An arginine near the middle of this site is its most telling feature: a long, positively charged side chain with greasy neighbors on one side and acidic ones on the other, so that a binder must serve both. It belongs to a PhoU domain-containing protein from Gemmatimonadota, and the sequence shown may be only one domain of it.

Target sequence: MVDLLATLQPMARDPRLLLEMARQARGMLSGALDAFVRGDGALGRDICRRDDSVDALNRSVFRILLTHMMENPHIIGAAMELFLVSRNLERVADLATNIAEDVVFVVEGKTIKHHAEG

The binder is a 93-residue minibinder built from four helices.

Starting design: HMSIATMVAILERVFGKLANGEDLTESDVAAYPAVVRELRDIDDAADDDDDDQDERRLKRKLKRAAKRGDIAEVRKLLRKLEKKKEKRVAKKQ

Folding the sequences together gives this model.
């Protein structure tokens, strides 16, 4: 079994970055699905804007983990697992953004088509 | 066979407990490695471009250098990994 404390040791002093990434990814996925169900283009646009925040968090996590690995090469295995987690949270946010973009496209297309009615 | 939503919820719960100084349950300790294994499988199955393949090669070299205690090579490989990540972020919209 992987030792959870050893795995998280590089981020033990500041797990809040990974927590915030997880919160944003979860909120964006849930929000994108809600926007899809409700046909809510404004919510869709909000989700698209949040993607920049997740990208910035991912960059911060990457820099912190690199610094820790350069200071202590013994933690490289655990740090690589955290890179994997951070990358996949970014992928979830990208998925949510793609869904939200589709909602905005459909809603704005319907709005334009309806107004153009003869 | 764990859903994306379930994986993210587990990660949020574990990182939240760590941030708040809360104890992890036996369930948390079991669930986190299961999430990591699922994510590793997803990452391994992803369609990779040349930059992704290069990054994986660097990570493998990094793990081997660390295992043999070659600190100079570790630092060299970490700098290469840092440069590759920065270049990739700049290309992303």
């Amino acid at each position: 079994m992987v030792d959870l404390l050893a795995t998280l040791q590089p981020m033990a002093r500041d797990p809040r970055l990974l927590l915030e990434m997880a919160r944003q990814a979860r909120g964006m996925l849930s929000g994108a699905l809600d926007a899809f169900v409700r046909g809510d283009g404004a919510l869709g646009r909000d989700i698209c804007r949040r993607d920049d925040s997740v990208d910035a968090l991912n960059r911060s996590v990457f820099r912190i983990l690199l610094t820790h690995m350069m200071e202590n090469p013994h933690i490289i295995g655990a740090a690589m697992e955290l890179f994997l987690v951070s990358r996949n949270l970014e992928r979830v946010a990208d998925l949510a953004t793609n869904i939200a973009e589709d909602v905005v496209f459909v809603v704005e297309g319907k709005t334009i088509k309806h107004h153009a009615e003869g | 066979h764990m859903s994306i939503a379930t994986m993210v919820a587990i990660l949020e719960r574990v990182f939240g407990k760590l941030a708040n100084g809360e104890d992890l349950t036996e369930s948390d300790v079991a669930a986190y490695p299961a999430v990591v294994r699922e994510l590793r499988d997803i990452d391994d199955a992803a369609d990779d471009d040349d930059d992704d393949q290069d990054e994986r090669r660097l990570k493998r070299k990094l793990k081997r250098a660390a295992k043999r205690g070659d600190i100079a090579e570790v630092r060299k490989l970490l700098r290469k990994l840092e440069k590759k990540k920065e270049k990739r972020v700049a290309k992303k919209q």

The arginine is the target's Arg87. Around it lie Leu84, Val85, Asn88 and Arg91; further out are a greasy stretch (Phe62, Leu66, Met69, Ile76, Met80), a leucine-rich end (Leu4, Leu5, Leu8) and a basic pair (Arg23, Arg26). In the starting design, binder helix 1 covers the leucines and the basic pair, helices 2 and 3 bring acids to Arg87, and helix 4 runs along the greasy stretch. All structures and binding outcomes here are computed from predicted interfaces; none has been measured.

Upon Leu18→Trp/Leu81→Met, the first mutant's complex with the target is predicted to form as readily as the starting design's. On helix 1, Leu18 packs against the target's Leu8 and Pro15; Trp18 keeps both and adds Leu5. On helix 4, Met81 keeps Phe62 and adds Phe83. Both mutations swap one greasy side chain for another, which probably explains the small effect. The starting design remains the running best.

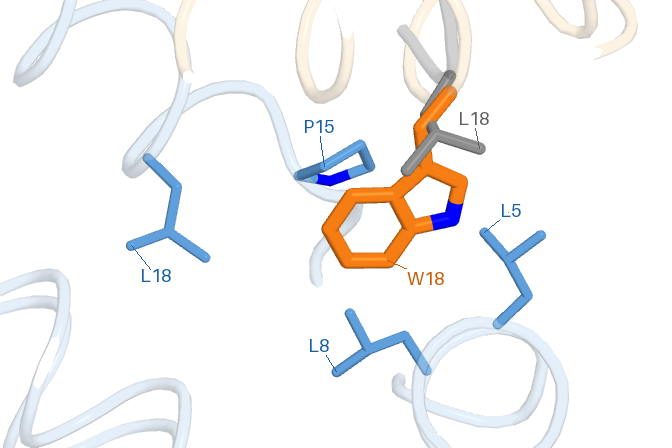
Close-up of Leu18→Trp, old side chain gray and new one orange, with the target's Leu5, Leu8, Pro15 and Leu18 in blue. These views use one predicted model apiece and draw its polar contacts as dashes; the text goes by what most predictions agree on, which may be fewer bonds.

According to the structural model, Val8→Leu/Glu12→Asp decreases predicted binding to the target. Both residues sit on helix 1. Val8 packs against the target's Ala22, Arg26, Leu89 and Val92, whereas Leu8 keeps only Arg26. Asp12 is shorter than Glu12 but holds the same salt bridges to Arg23 and Arg26. The lost contacts at position 8 may matter, though the pair cannot be separated here. Neither mutation is carried forward.

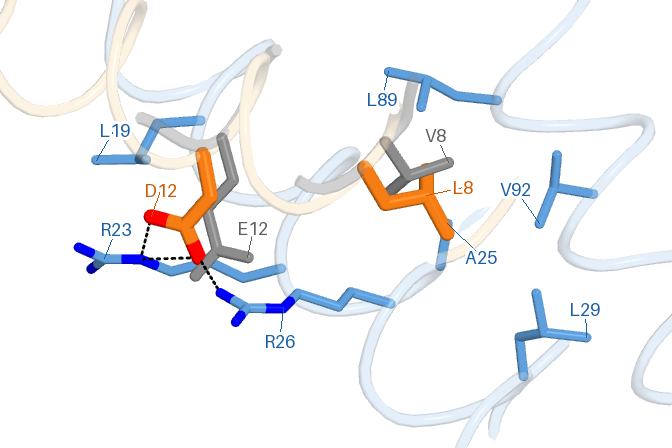
Close-up of Val8→Leu/Glu12→Asp, with the target's Leu19, Arg23, Ala25, Arg26, Leu29, Leu89 and Val92.

Modeling suggests that, upon Ala9→Leu/Lys59→Arg/Arg75→Gly/Lys92→Phe, the binder retains its predicted affinity for the target. Leu9 now packs against the target's Arg26. Arg59, on helix 3, leaves Met80 for Arg87, where two positive charges sit close together. Gly75 gives up a hydrogen bond to the backbone of Met70, and Phe92 loses Lys92's salt bridges to Asp55, Glu90 and Asp94. The contacts alone do not show why these losses cost so little. The starting design still stands.

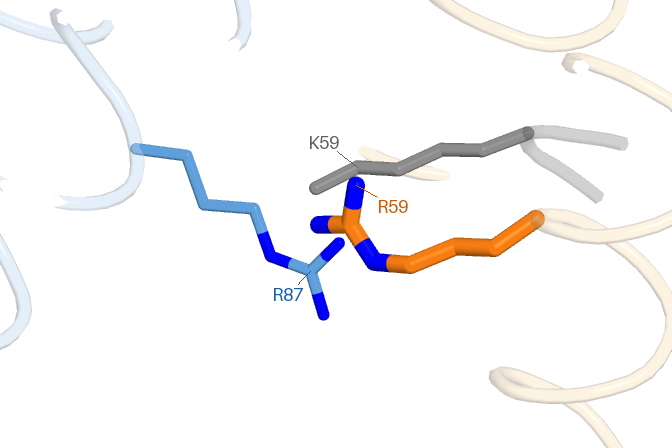
Close-up of Lys59→Arg, the old binder laid onto the new pose, with the target's Arg87.

Upon Glu82→Ala/Lys85→Phe, the complex with the target is predicted to form more readily. Both positions are on helix 4. Glu82 packs against the target's Leu66, and Ala82 touches Phe62 instead. Lys85 rests on Phe62 alone, while Phe85 reaches Asn58, Arg59 and Phe62. An aromatic ring plausibly suits a neighbor like Phe62 better than a charged lysine does, though the two mutations arrive together. This mutant becomes the running best, carrying Ala82 and Phe85.

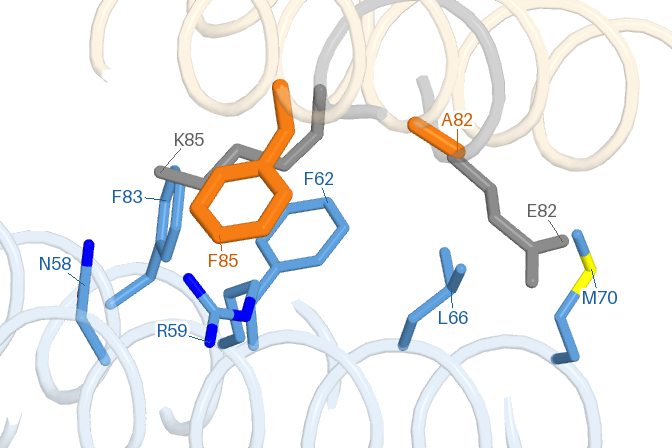
Close-up of Lys85→Phe/Glu82→Ala, with the target's Asn58, Arg59, Phe62, Leu66, Met70 and Phe83.

According to the structural model, Glu12→Leu/Val29→His/Arg75→Lys/Ala82→Val decreases predicted binding to the target. Leu12 still packs against the target's Ala22, Arg23 and Arg26, but Glu12's salt bridges to the two arginines are gone. His29 trades Met1 for Leu4, Lys75 makes no lasting contact, and Val82 moves from Phe62 to Leu66. Losing the negative charge beside two arginines is a likely contributor, not an isolated one. The running best is unchanged.

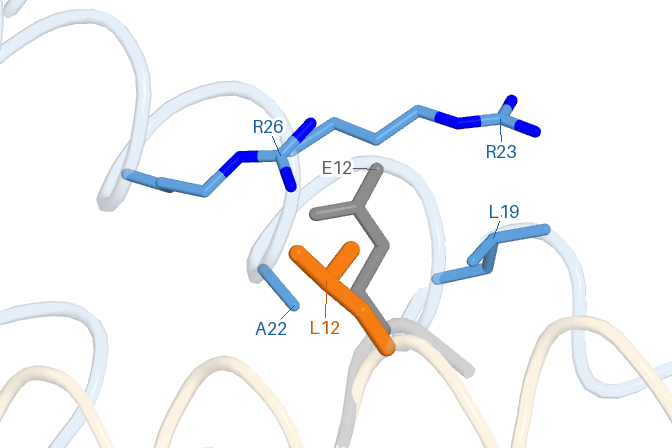
Close-up of Glu12→Leu, with the target's Leu19, Ala22, Arg23 and Arg26.

Modeling suggests that, upon Val8→Asp/Leu78→Met, the binder loses much of its predicted affinity for the target. The prediction no longer places the binder reliably, so no new contacts can be read. In the running best, Val8 packs against the target's Ala22, Arg26, Leu89 and Val92, and Leu78 against Leu66, Met69 and Met70. A charged aspartate is probably a poor fit for the greasy part of the first group, even with Arg26 nearby. The mutant is set aside.

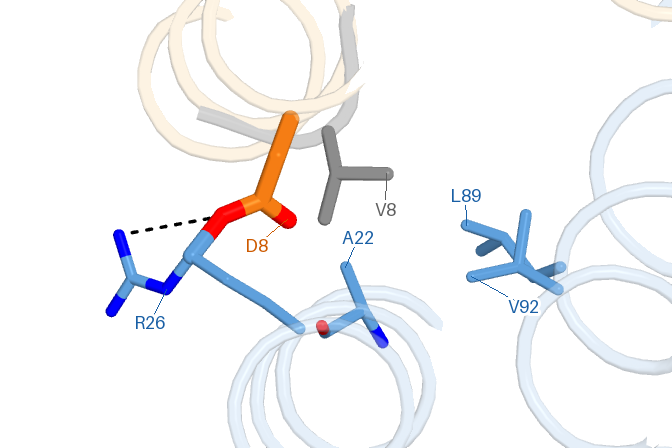
Close-up of Val8→Asp, with the target's Ala22, Arg26, Leu89 and Val92.

Upon Ala19→Pro/Ile42→Phe/Leu62→Phe/Ala66→Val, the complex with the target is predicted to form far less readily. Again the binder's position cannot be trusted. Before the change, Ala19's backbone hydrogen-bonds to the target's Arg16, Leu62 and Ala66 pack against Ile76, and Ile42 lies at the edge of Asn88. Proline lacks the backbone N–H of other residues and often disturbs helices, so Pro19 is a suspect, but three other mutations accompany it. None is kept.

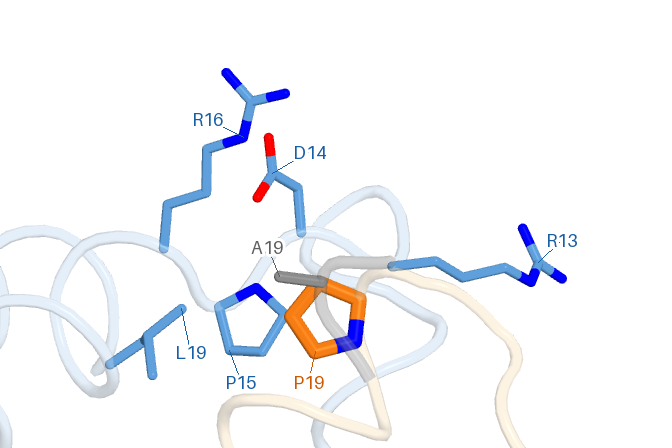
Close-up of Ala19→Pro, with the target's Arg13, Asp14, Pro15, Arg16 and Leu19.

According to the structural model, Asp49→Gly/Ala82→Glu leaves predicted binding to the target unaffected. Position 49, in a loop, touches nothing on the target before or after. Glu82 restores the starting residue and packs against both Phe62 and Leu66, while Glu86 loses its salt bridge to the target's Arg63. Since Phe85 is still present, this hints that the earlier gain owes more to Phe85 than to Ala82. The running best keeps Asp49 and Ala82.

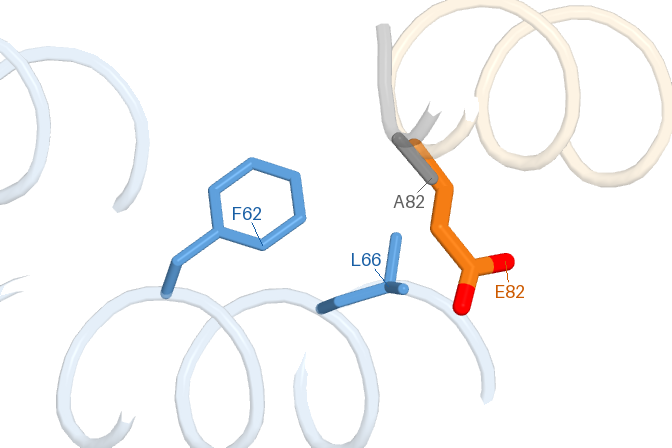
Close-up of Ala82→Glu, with the target's Phe62 and Leu66.

Modeling suggests that, upon Ile42→Leu/Lys63→Leu/Lys80→Glu/Phe85→Tyr, the binder retains its predicted affinity for the target. Tyr85 still packs against the target's Arg59 and Phe62, and it adds hydrogen bonds to Asn58 and to the backbone of Arg59. Leu63 gains Ile76, while positions 42 and 80 have no lasting contact. Tyrosine keeps the aromatic ring, which may be why position 85 accepts it. The running best stays as it was.

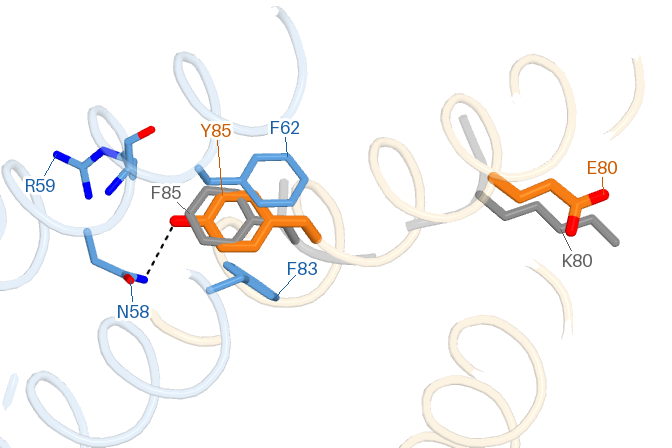
Close-up of Phe85→Tyr/Lys80→Glu, with the target's Asn58, Arg59, Phe62 and Phe83.

Upon Glu12→Trp/Phe85→Trp, the complex with the target is predicted to form far less readily. No dependable arrangement of the two proteins emerges. What is at stake is clear from the running best: Glu12 pairs with the target's Arg23 and Arg26, and Phe85 packs against Asn58, Arg59 and Phe62. Trp12 removes a useful charge and adds bulk; Trp85 enlarges a ring that already fits. Either could do the harm, and the mutant is dropped.

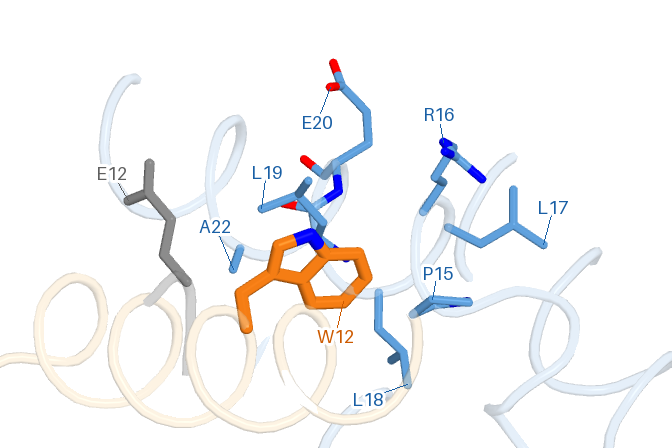
Close-up of Glu12→Trp, the variant laid onto the earlier design's pose, with the target's Pro15, Arg16, Leu17, Leu18, Leu19, Glu20 and Ala22.

According to the structural model, Val8→Trp/Asp52→Tyr/Arg88→Glu decreases predicted binding to the target. The local contacts look generous: Trp8 keeps all of Val8's partners and adds Ala25, and Glu88 forms a salt bridge with the target's Arg87. Yet Tyr52 gives up Asp52's salt bridge to that same arginine, and Ile4 and Leu11 lose greasy contacts nearby. Trp8's bulk may push its neighbors aside. The running best is untouched.

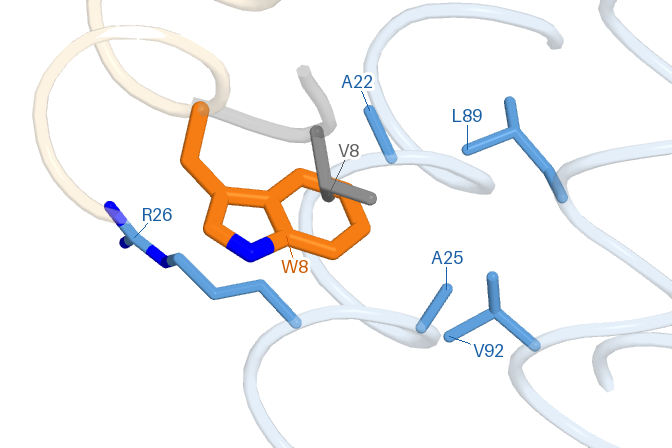
Close-up of Val8→Trp, with the target's Ala22, Ala25, Arg26, Leu89 and Val92.

Modeling suggests that, upon Tyr32→Phe/Asp52→Glu/Leu62→Thr/Ile71→Arg, the binder gains predicted affinity for the target. On helix 2, Tyr32 packs against the target's Leu4, Thr7 and Leu8; Phe32 packs against Leu4 and Leu5. Glu52 retains the salt bridge to Arg87, Thr62 adds Met80 to Ile76, and Arg71 only grazes Pro73. Losing a polar hydroxyl beside leucines may help, but nothing isolates it. All four mutations enter the new running best.

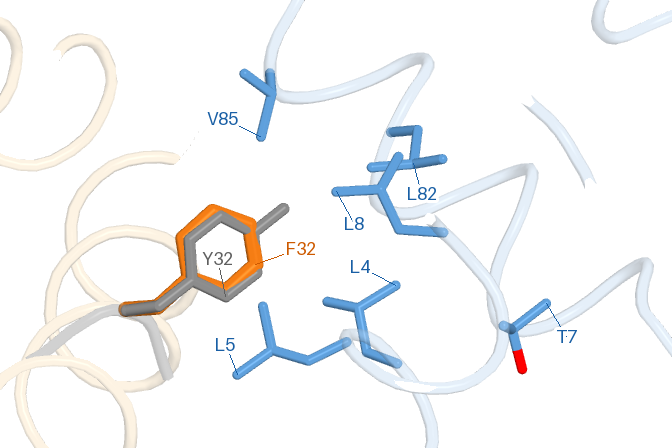
Close-up of Tyr32→Phe, with the target's Leu4, Leu5, Thr7, Leu8, Leu82 and Val85.

Upon Val8→Leu/Lys59→Met/Val89→Met, the complex with the target is predicted to form more readily. Leu8 again keeps only the target's Arg26. Met59, however, packs against Met80, Phe83, Leu84 and Arg87, where Lys59 reached just the first two, and Met89 adds Asp55 to Arg59. Replacing a charge with a greasy side chain among mostly greasy neighbors probably helps at position 59. Leu8, seen earlier in a weaker mutant, is evidently tolerable here. All three mutations join the running best.

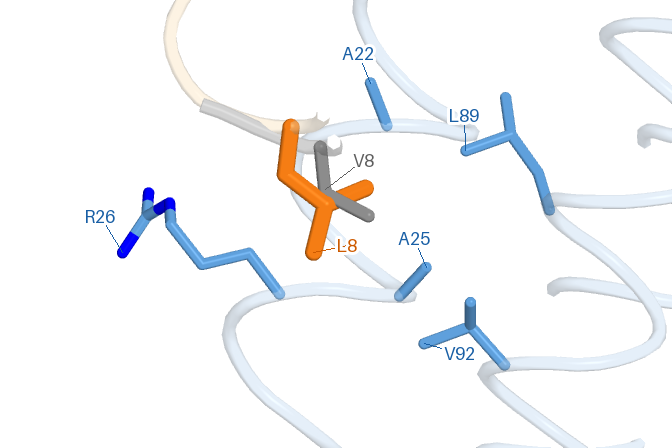
Close-up of Val8→Leu, with the target's Ala22, Ala25, Arg26, Leu89 and Val92.

According to the structural model, Leu18→Gln/Ile42→Val/Glu86→Tyr leaves predicted binding to the target unaffected. Gln18 packs against the same target residues as Leu18, Leu8 and Pro15. Val42 stays at the edge of Asn88. Tyr86 exchanges a salt bridge with Arg63 for packing against Phe62, one kind of contact plausibly offsetting the other. The running best is retained.

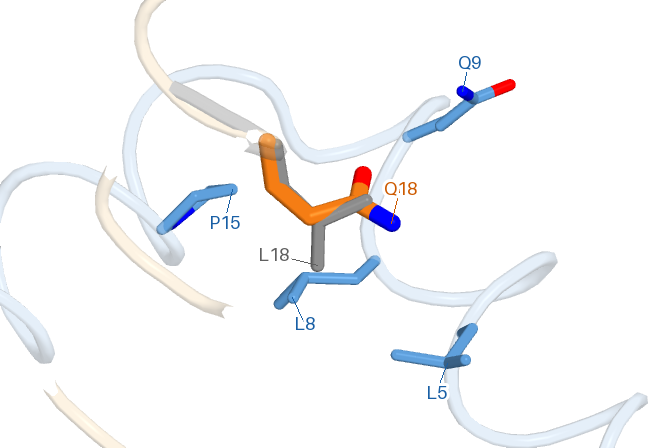
Close-up of Leu18→Gln, with the target's Leu5, Leu8, Gln9 and Pro15.

Modeling suggests that, upon Phe15→Lys/Glu86→Ala, the binder loses much of its predicted affinity for the target. Phe15, on helix 1, packs against the target's Leu8, Leu18, Leu19 and Val85. Lys15 leaves them all, and the binder shifts so that this residue lies only at the fringe of Val37 and Arg38. Ala86 also loses the salt bridge to Arg63. A charged side chain is a poor replacement for an aromatic one among greasy residues, the likeliest reason. Neither mutation survives.

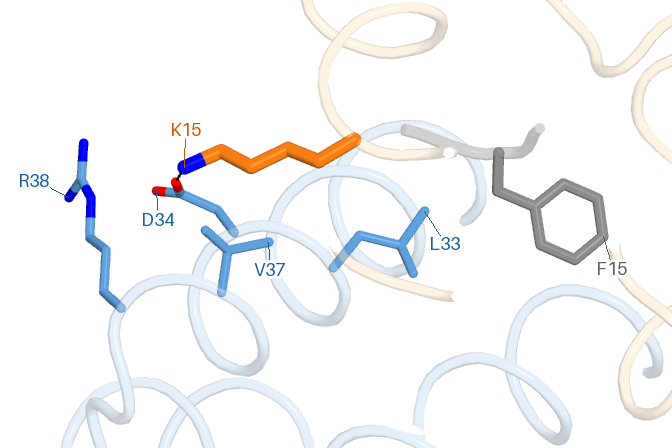
Close-up of Phe15→Lys, the old binder laid onto the new pose, with the target's Leu33, Asp34, Val37 and Arg38.

Upon Leu39→Ser/Glu86→Tyr/Met89→Ser/Lys92→Tyr, the complex with the target is predicted to form far less readily. On helix 2, Ser39 keeps the target's Val85 but loses Asn88, including a hydrogen bond from the binder's backbone. Ser89 loses Asp55, and Tyr92 loses salt bridges to Asp55, Glu90 and Asp94. Tyr86 was tolerated before, so suspicion falls on the other three, perhaps on the small, polar serines. The running best holds.

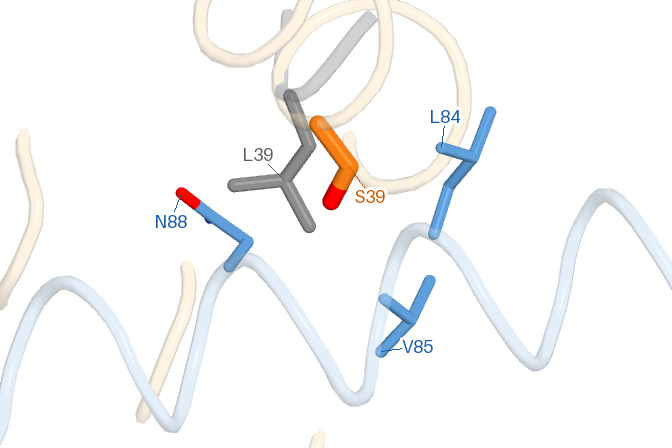
Close-up of Leu39→Ser, with the target's Leu84, Val85 and Asn88.

According to the structural model, Glu12→Val/Phe15→Arg sharply decreases predicted binding to the target. Val12 abandons the target's Ala22, Arg23 and Arg26, and Arg15 abandons Leu8, Leu18, Leu19 and Val85; neither finds a lasting replacement. The mutant removes a negative charge from a basic patch and puts a positive one in a greasy patch, and both changes plausibly hurt. Glu12 and Phe15 remain in the running best.

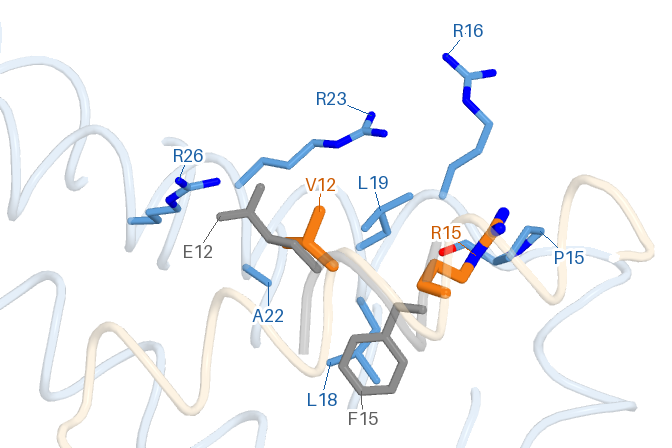
Close-up of Phe15→Arg/Glu12→Val, with the target's Pro15, Arg16, Leu18, Leu19, Ala22, Arg23 and Arg26.

Modeling suggests that, upon Pro33→Arg/Glu55→Ile/Lys87→Arg, the binder retains its predicted affinity for the target. Arg33 now packs against the target's Leu4. Ile55 keeps Phe83 but cannot form Glu55's salt bridge to Arg87; Glu52 forms one instead, and another to Arg91. The binder's own residue 87 touches nothing either way. Acids near Arg87 may partly stand in for one another. The running best is not replaced.

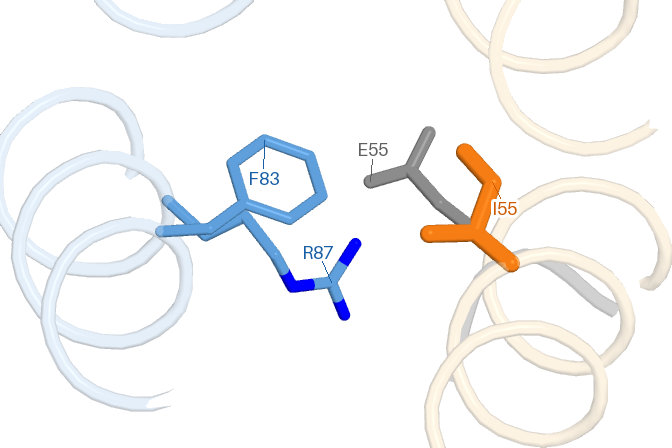
Close-up of Glu55→Ile, with the target's Phe83 and Arg87.

The overall best is therefore the mutant that brought in Leu8, Met59 and Met89, on top of Phe32, Glu52, Thr62, Arg71, Ala82 and Phe85. It is predicted to bind far better than the starting design.

Final design: HMSIATMLAILERVFGKLANGEDLTESDVAAFPAVVRELRDIDDAADDDDDEQDERRLMRKTKRAAKRGDRAEVRKLLRKLAKKFEKRMAKKQ

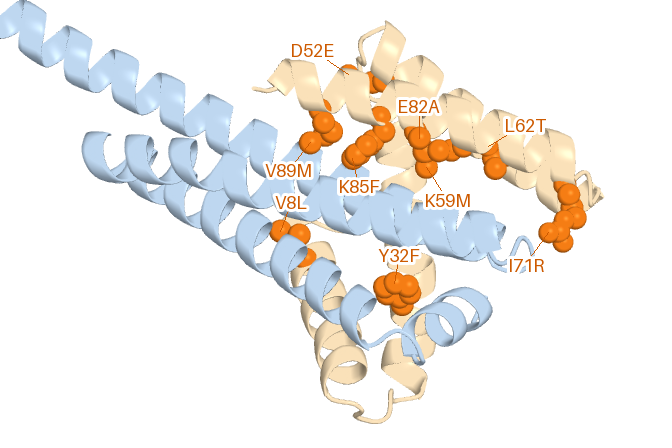
The whole final complex, target pale blue and binder pale orange, with the side chains that differ from the start as orange spheres.

What does this target want from a binder? The predictions favor a greasy, preferably aromatic residue at position 15, facing the target's Leu8, Leu18, Leu19 and Val85; both mutants with a positive charge there fare far worse. They favor glutamate at position 12, beside Arg23 and Arg26: every mutant that replaces it does worse, though always with other mutations alongside. Position 85 wants an aromatic ring against Phe62 and Arg59. Phenylalanine and tyrosine serve, while tryptophan appears only in a failed pair.

At position 59, methionine suits the ground between Met80 and Arg87. Position 8 favors a modest greasy side chain; aspartate and tryptophan both appear in weaker mutants, and leucine's record depends on its companions. Leucine at 39 and phenylalanine at 32 look sensible against Val85 and the Leu4–Leu5 end, on thinner evidence. Around Arg87 and Arg91, the predictions favor several acids, at positions 43, 48, 52 and 55, so that losing one need not be costly.

Other positions are forgiving: 18 accepts leucine, tryptophan or glutamine, and 82 accepts alanine or glutamate. The things to avoid are charges set against the greasy patches, loss of the acid facing the basic pair, and, more tentatively, proline at position 19 or oversized rings where a smaller side chain already fits. A longer list of contacts is not enough by itself, as the Trp8 mutant shows.